Researcher: The target is a TNase-like domain-containing protein, or possibly one domain of it, and the binder is a nanobody.

Target sequence: MADVIYGIVTEVIDGDTFKVKVYYQSANNKAKYGDNETVRIANIDAPEIPSAAGLRAKVHLENKLKGRNVRLEIQARDTYGRLVCKVRLA

Starting nanobody: QVQLQESGGGLVQPGGSLRLSCAASGFTSSISVERWYRQAPGEEREFVAFITTGSGTTNYADSVKGRFTISRDNGKNTLYLQMNSLKPEDTAVYFCVALTSNGDESWGQGTQVTVSS

Structure prediction before any mutation:
Amino acid sequence: MADVIYGIVTEVIDGDTFKVKVYYQSANNKAKYGDNETVRIANIDAPEIPSAAGLRAKVHLENKLKGRNVRLEIQARDTYGRLVCKVRLA
Amino acid sequence: QVQLQESGGGLVQPGGSLRLSCAASGFTSSISVERWYRQAPGEEREFVAFITTGSGTTNYADSVKGRFTISRDNGKNTLYLQMNSLKPEDTAVYFCVALTSNGDESWGQGTQVTVSS
């Protein structure tokens, strides 16, 4: 079973990456997570900032997620230390 | 700024029930998730339950699942914890906690729950 955490999206970095303040971690998790994590959304590749397409993708993600509760199903931690997650509004 | 005030604590026999309330005031529209924590003497604070203001998603500590129910009355800006089948192990000070959309945290003063014959 994948590890699960819940948090509030505090900052959107680009069209597939955001910061989250973690307020809950499942007791069944295999690992412990920090109070603040950077999340990369699994299985998408947003255009690079500062391109126009990249900025539009960032704004789109901000409109959907910023300030919202998210449930994060953790798939992996990447080489930059980001949590690669399936993301669901909570 | 959000202010929280718990009420409803008291002395109850094992197997009994209590309902805790947490009244929120101030900038309550910013509240994104509300939580109950508890702390027994000499112990660290323990997560009990949360509820989100958007979807109403709830989650519970394993130790209280099936016995406690978290809920909100959006019209009254009030959070509740219905505690059934109380055990001596549930004895603690219970705190409500609000987390705002920008990640700021506010705590109530706590209400004592004592489960004893």

Where is the site?

Modeller: It lies mainly on target strands, around Tyr6, Ile8, Lys21, Tyr23, Tyr24, Gly67 and Asn69, and extends to the terminal Ala90. Numbering is sequential along each chain, not by an antibody scheme. All structures and outcomes here are computed, not measured.

Researcher: The first candidate pairs p.Ser32Asp in CDR1 with p.Ser101Val in CDR3. The binder's Ser32 touches target Ile8 and hydrogen-bonds to Asn69, while Ser101 rests on target Gly67. How does it compare with the starting baseline?

Modeller: It is predicted to bind much worse. No reliable pose emerges, and either replacement could be responsible.

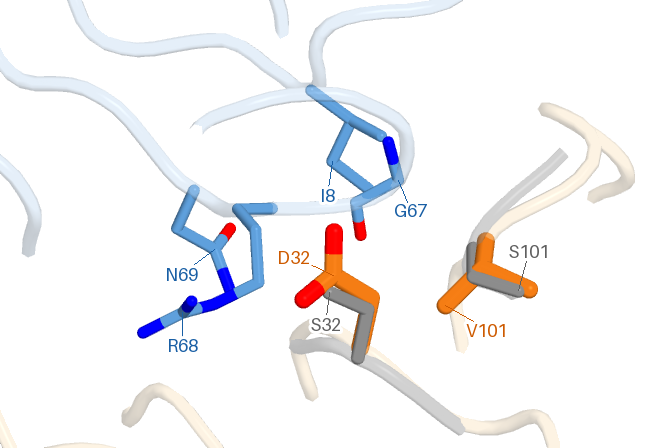
p.Ser32Asp and p.Ser101Val overlaid on the earlier pose near Ile8, Gly67 and Asn69, with old side chains gray, new ones orange and target residues blue. Throughout, dashed lines are the polar contacts of just the one model drawn; the discussion ignores those that don't recur across predictions.

Researcher: What about p.Arg35Ile in CDR1? The arginine lies against target Tyr23 and hydrogen-bonds to its backbone.

Modeller: Predicted binding is better, so this becomes the baseline. Isoleucine keeps the packing without the hydrogen bond, and binder Glu105 gains a salt bridge to target Lys21. A compact nonpolar group probably suits the tyrosine ring better than a long, charged one.

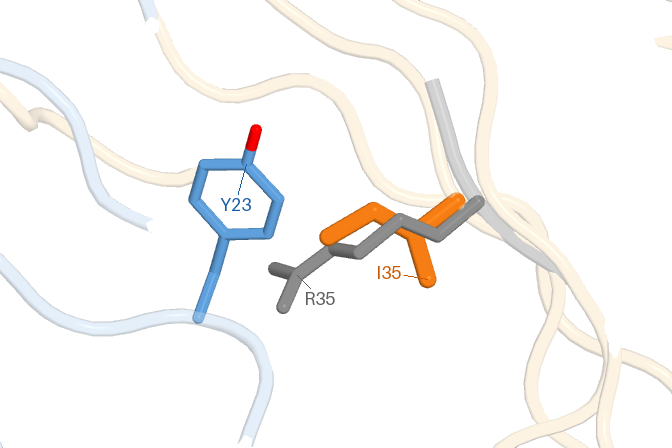
p.Arg35Ile beside target Tyr23.

Researcher: Next come p.Thr52Leu in CDR2 and p.Gly103Leu in CDR3. Thr52 contacts target Asn69 and Ala90, and Gly103 grazes Thr10 and Lys21.

Modeller: The pair is expected to bind much worse, with no dependable pose. Both add bulk, so crowding is plausible, though its location is unclear.

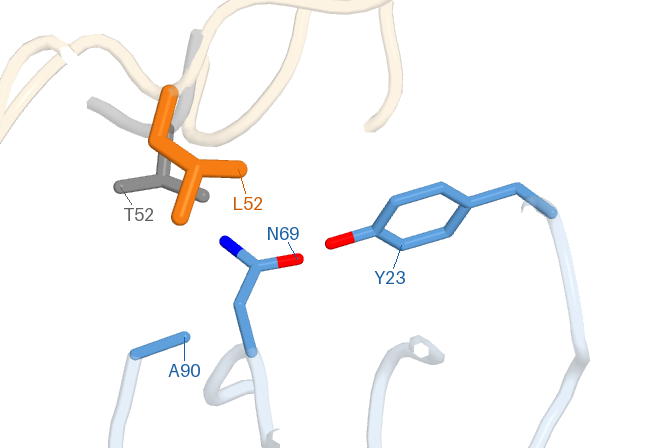
p.Thr52Leu with target Tyr23, Asn69 and Ala90.

Researcher: And p.Val33Leu in CDR1 with p.Phe50Ile in CDR2? Val33 touches target Ile8 and Tyr23, while Phe50 meets Tyr6, Tyr23 and Tyr24.

Modeller: Modelled binding is far worse, and the arrangement is uncertain. Both positions stay hydrophobic, which suggests that shape matters around Tyr23.

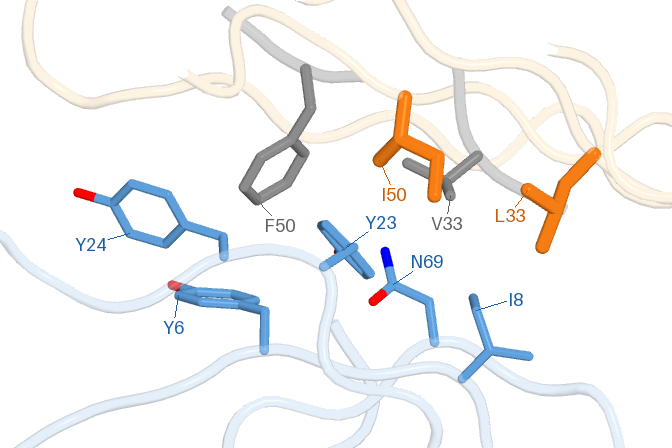
p.Val33Leu and p.Phe50Ile among target Tyr6, Ile8, Tyr23 and Tyr24.

Researcher: Suppose p.Phe50Ile comes with p.Gly103Tyr, changing the ring among the target tyrosines and the glycine near Thr10 and Lys21.

Modeller: That is predicted to bind much worse. The pose shifts, putting Ile50 on target Ile8 and Tyr23, and Tyr103 on Ile8 and Thr10. New contacts form, including a salt bridge from binder Glu44 to target Lys32, but binder Ser32 loses its bonds to Asn69 and Val33 leaves Tyr23. The gains apparently cannot replace the original fit.

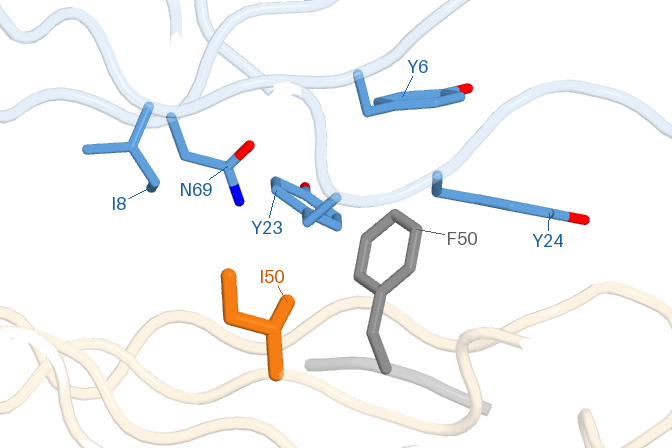
p.Phe50Ile with target Tyr6, Ile8, Tyr23 and Tyr24.

Researcher: What does p.Ser101Asp do alone, where serine sits against target Gly67?

Modeller: The prediction is worse binding. Aspartate still touches Gly67, so the contacts offer no explanation. Its charge may be costly to shield from water without a partner.

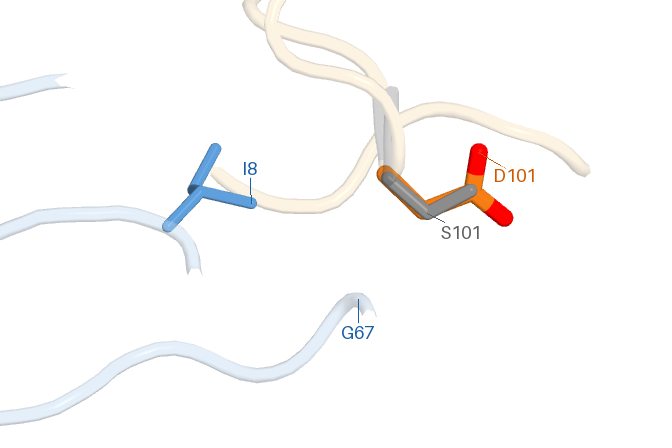
p.Ser101Asp near target Ile8 and Gly67.

Researcher: How about p.Phe50Leu, at the ring that touches all three target tyrosines?

Modeller: It is expected to bind worse. Leucine reaches Tyr23 and Tyr24 but misses Tyr6, suggesting that a broad aromatic ring is needed to span the cluster.

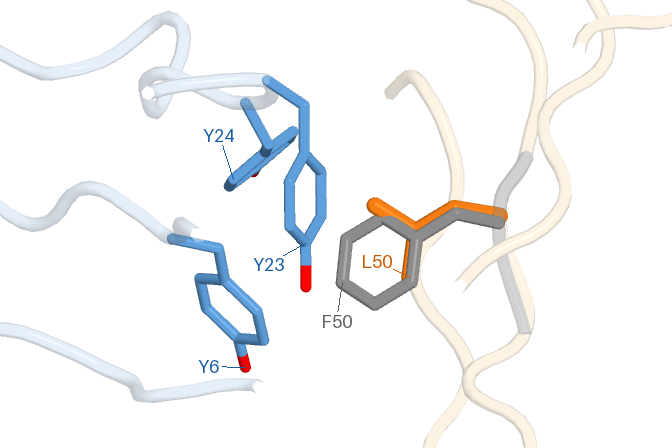
p.Phe50Leu facing target Tyr6, Tyr23 and Tyr24.

Researcher: Now consider p.Ile35Leu with p.Thr100Asn in CDR3. Ile35 packs against target Tyr23, and Thr100 just brushes Ile8.

Modeller: Together they are predicted to bind better, and both enter the baseline. Leu35 and Asn100 touch those same partners only lightly, and binder Ser32 loses a hydrogen bond to Asn69. The contacts do not account for the gain, and neither replacement can be credited alone.

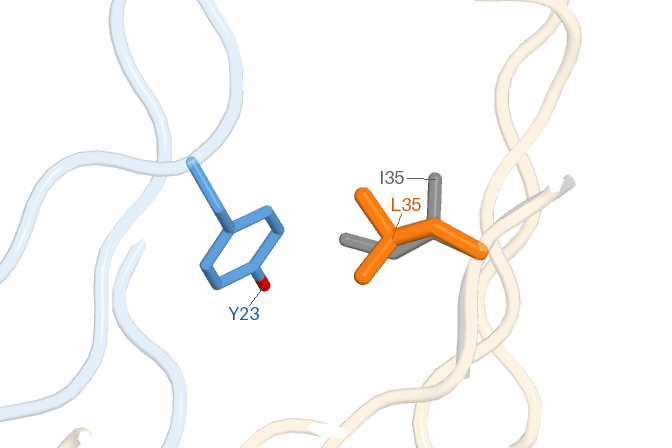
p.Ile35Leu next to target Tyr23.

Researcher: What follows from p.Leu35Tyr plus p.Ser55Arg in CDR2? Leu35 skims target Tyr23, and Ser55 hydrogen-bonds to the backbone of Ala90.

Modeller: Computed binding is much worse. Tyr35 hardly meets Tyr23, and Arg55 trades the hydrogen bond for packing against target Leu89 and Ala90. Binder Val33 leaves Ile8, and the Glu105 salt bridge disappears. The larger side chains may be unsettling the surrounding fit.

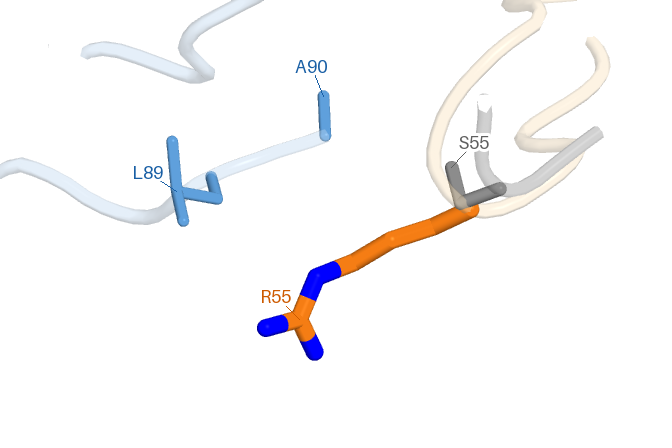
p.Ser55Arg beside target Leu89 and Ala90.

Researcher: Another candidate combines p.Leu35Ile and p.Ser101Arg, at the light contact with target Tyr23 and the contact with Gly67.

Modeller: Predicted binding is about the same, so the baseline stays. Ile35 packs against Tyr23, and binder Ser32 regains its bond to Asn69. Arg101 keeps Gly67 and hydrogen-bonds to the target's Lys66 backbone, but nearby target Arg68 is also positive, and repulsion may offset the gains.

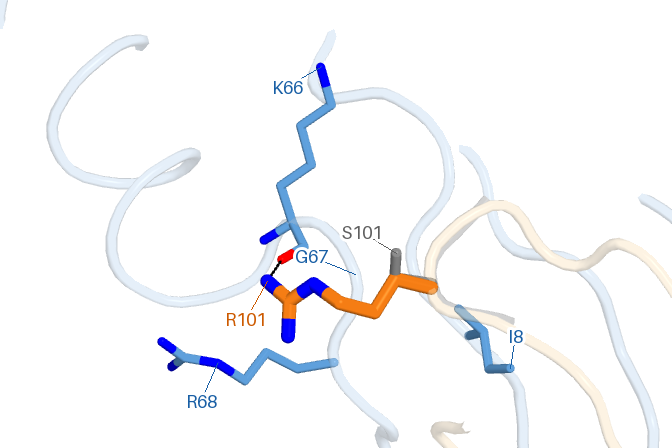
p.Ser101Arg with target Lys66, Gly67 and Arg68.

Researcher: What about p.Gly103Arg alone? The glycine lies lightly against target Ile8, Thr10 and Lys21.

Modeller: It is predicted to bind far worse and has no trustworthy pose. Since leucine and tyrosine here also appear in poorer candidates, the loop may need glycine's small size or flexibility.

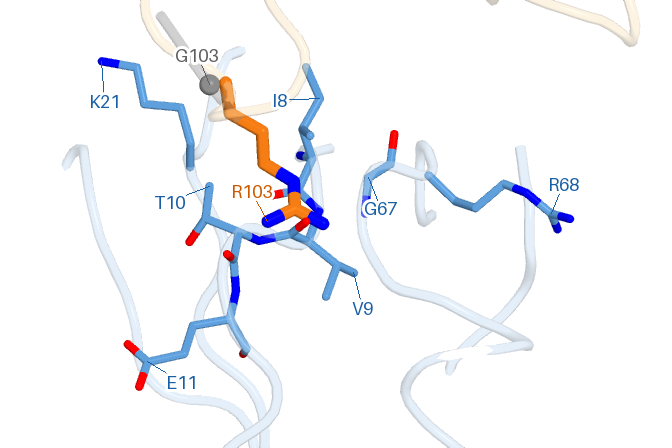
p.Gly103Arg overlaid on the earlier pose near target Ile8, Thr10 and Lys21.

Researcher: Take p.Ser32Phe with p.Asn59Phe in CDR2. Ser32 touches target Ile8 and bonds to Gly67 and Asn69, while Asn59 packs against Tyr24 and hydrogen-bonds to it.

Modeller: Much worse binding is expected, and the complex cannot be placed reliably. Both replacements put bulky rings where polar side chains made hydrogen bonds, and either might be disruptive.

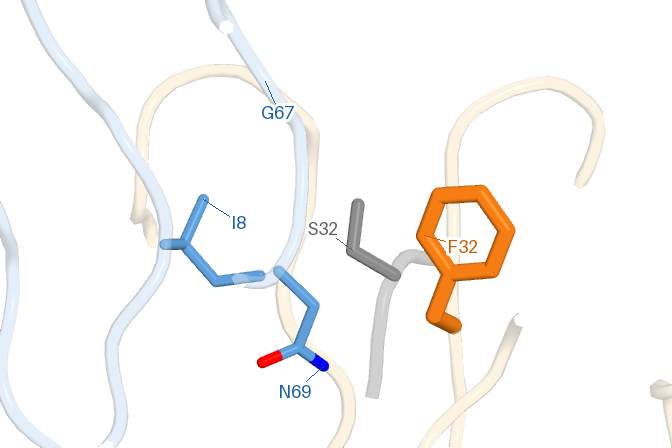
p.Ser32Phe near target Ile8, Gly67 and Asn69.

Researcher: And p.Ser32Asp with p.Glu105Gly in CDR3? Ser32 has those same contacts, and Glu105 forms the salt bridge to target Lys21.

Modeller: This pair is modelled to bind much worse, without a settled pose. Glycine cannot make the salt bridge, and aspartate brings charge beside nonpolar Ile8. Both are plausible costs, but they cannot be separated.

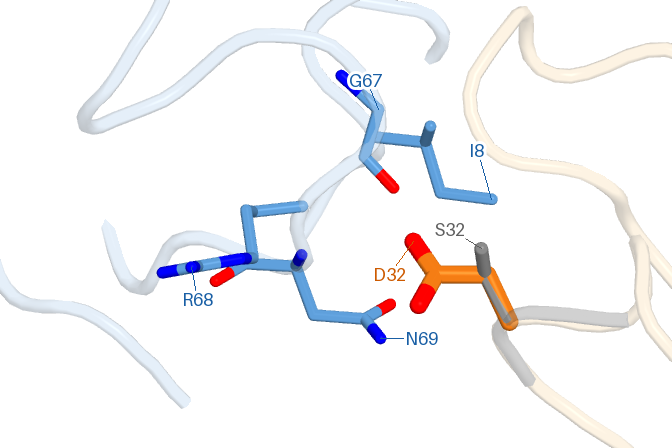
p.Ser32Asp overlaid on the earlier pose by target Ile8, Gly67 and Asn69.

Researcher: Next are p.Ser32Gln and p.Ser101Tyr. The first serine contacts target Ile8, Gly67 and Asn69, and the second contacts Gly67.

Modeller: The candidate is predicted to bind better and becomes the baseline. Gln32 keeps Ile8 and the backbone hydrogen bond to Asn69, though not the bond to Gly67. Tyr101 lies on Gly67, where the lack of a side chain may leave a flat surface for a ring. Either replacement, or both, could supply the gain.

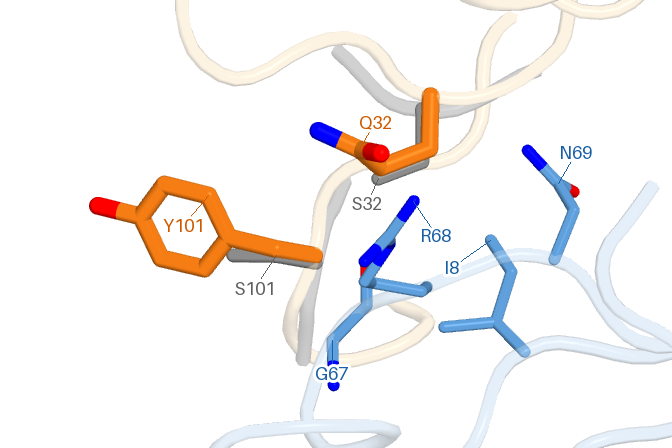
p.Ser32Gln and p.Ser101Tyr with target Ile8, Gly67, Arg68 and Asn69.

Researcher: What of p.Thr57Tyr in CDR2 with p.Tyr101Gly? Thr57 grazes target Tyr6 and Ala90, and Tyr101 covers Gly67.

Modeller: Predicted binding is far worse. Tyr57 packs against Tyr6 and hydrogen-bonds to it, but Gly101 only skims the target. Binder Leu35 loses its packing with Tyr23, and Asn59 its bond to Tyr24. Those losses seem to outweigh the new contact.

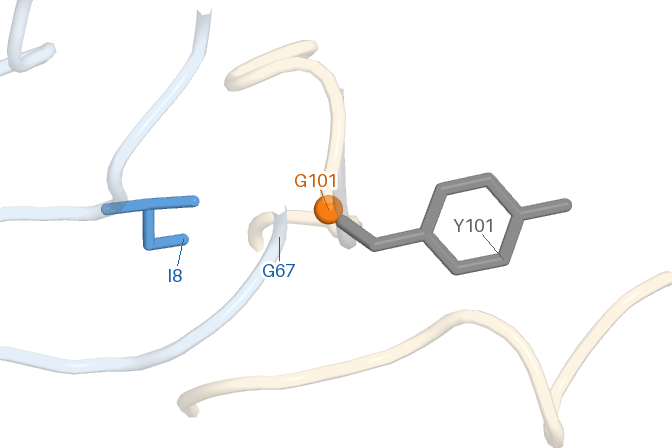
p.Tyr101Gly near target Ile8 and Gly67.

Researcher: Then there is p.Thr52Trp with p.Asn59Ile. Thr52 touches target Asn69 and Ala90, and Asn59 hydrogen-bonds to Tyr24.

Modeller: They are expected to bind worse. Trp52 adds target Tyr6, Leu89 and a hydrogen bond to Tyr23. However, Ile59 keeps only the packing with Tyr24, and binder Ser55 loses its bond to Ala90. Extra surface may not compensate for those polar contacts.

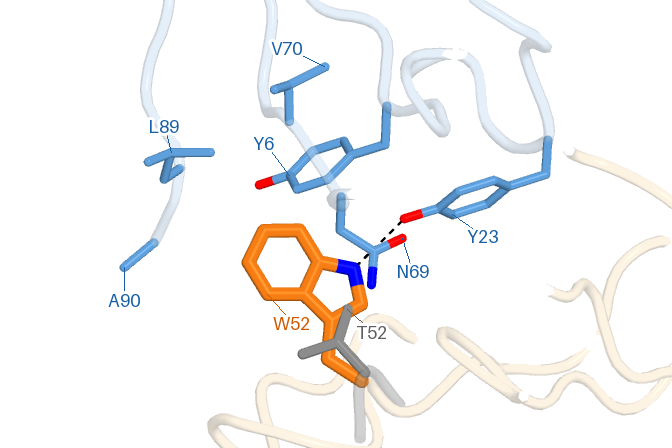
p.Thr52Trp among target Tyr6, Tyr23, Asn69, Leu89 and Ala90.

Researcher: How does p.Val33Ile fare, where valine sits against target Tyr23?

Modeller: It is predicted to bind much worse. Isoleucine touches both Tyr23 and Ile8, so lost contact is not the explanation. The space may be too tight for one more carbon.

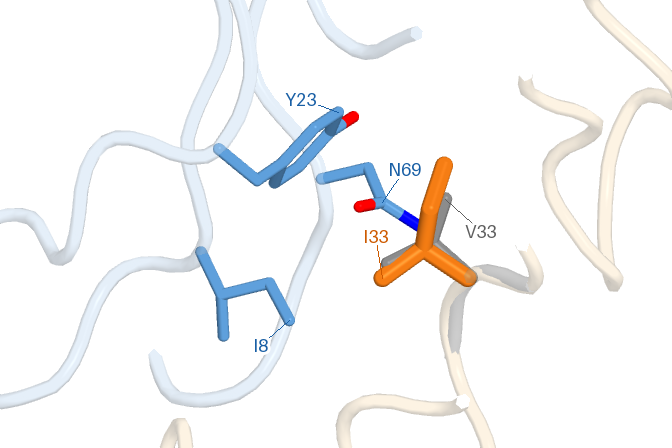
p.Val33Ile with target Ile8, Tyr23 and Asn69.

Researcher: What if p.Val33Ile, at that Tyr23 contact, comes with p.Asn102Asp in CDR3, where asparagine brushes target Thr10?

Modeller: Computed binding is again much worse than the baseline's, now with no reliable pose. Ile33 could explain the drop by itself, leaving the aspartate's effect unknown.

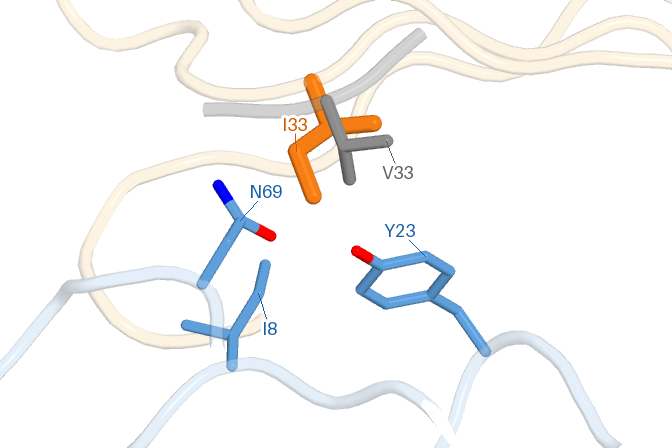
p.Val33Ile, from the paired candidate, near target Ile8, Tyr23 and Asn69.

Researcher: And p.Leu35Phe? In this baseline, leucine packs against target Tyr23.

Modeller: The prediction is far worse binding. Phenylalanine keeps Tyr23, and binder Gly103 gains a backbone hydrogen bond to target Lys21, but Lys21 loses its packing with Leu99 and its salt bridge to Glu105. The ring probably disturbs neighbouring CDR3, as tyrosine here may also do.

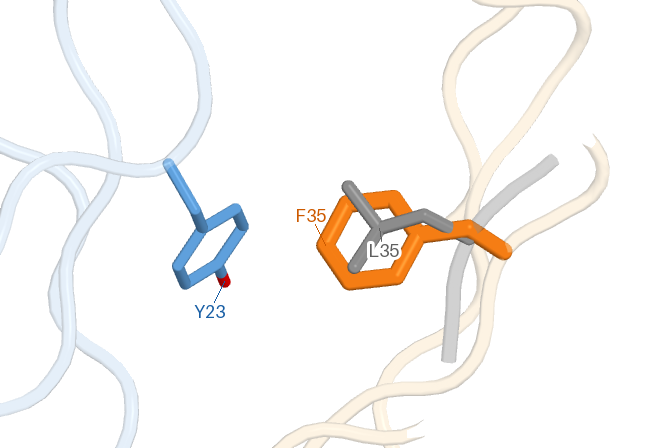
p.Leu35Phe against target Tyr23.

Researcher: Which design is best overall?

Modeller: The one carrying p.Ser32Gln, p.Arg35Leu, p.Thr100Asn and p.Ser101Tyr. It is predicted to bind much better than the start, and its interface is modelled with confidence.

Final sequence: QVQLQESGGGLVQPGGSLRLSCAASGFTSSIQVELWYRQAPGEEREFVAFITTGSGTTNYADSVKGRFTISRDNGKNTLYLQMNSLKPEDTAVYFCVALNYNGDESWGQGTQVTVSS

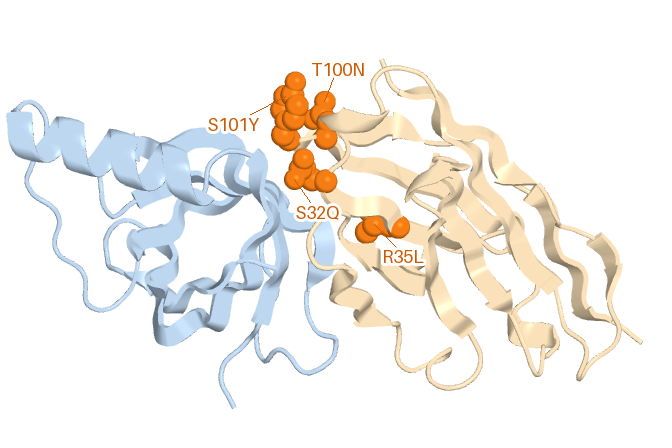
The whole final complex, with the target pale blue, the binder pale orange and side chains that differ from the start as orange spheres.

Researcher: So what does this target want from a binder?

Modeller: The predictions favor closely fitted nonpolar side chains around target Tyr23: valine at binder position 33, leucine or isoleucine at 35, and phenylalanine at 50, spanning Tyr6 to Tyr24. Binder Leu99 and framework Phe47 also pack against this surface, though neither is varied.

Around that core, the favored design has neutral Gln32 by target Ile8 and Asn69, Tyr101 over Gly67, and small Thr52 by Ala90. It keeps the hydrogen bonds from Ser55 to Ala90 and Asn59 to Tyr24, and the salt bridge from Glu105 to Lys21. Support for these choices comes mostly from paired replacements, so it is less certain.

The predictions argue against enlarging binder Val33 or Gly103, placing a ring at 35, removing the ring at 50, or putting aspartate at 101 and possibly 32. They favor preserving the existing fit over adding contacts that displace it.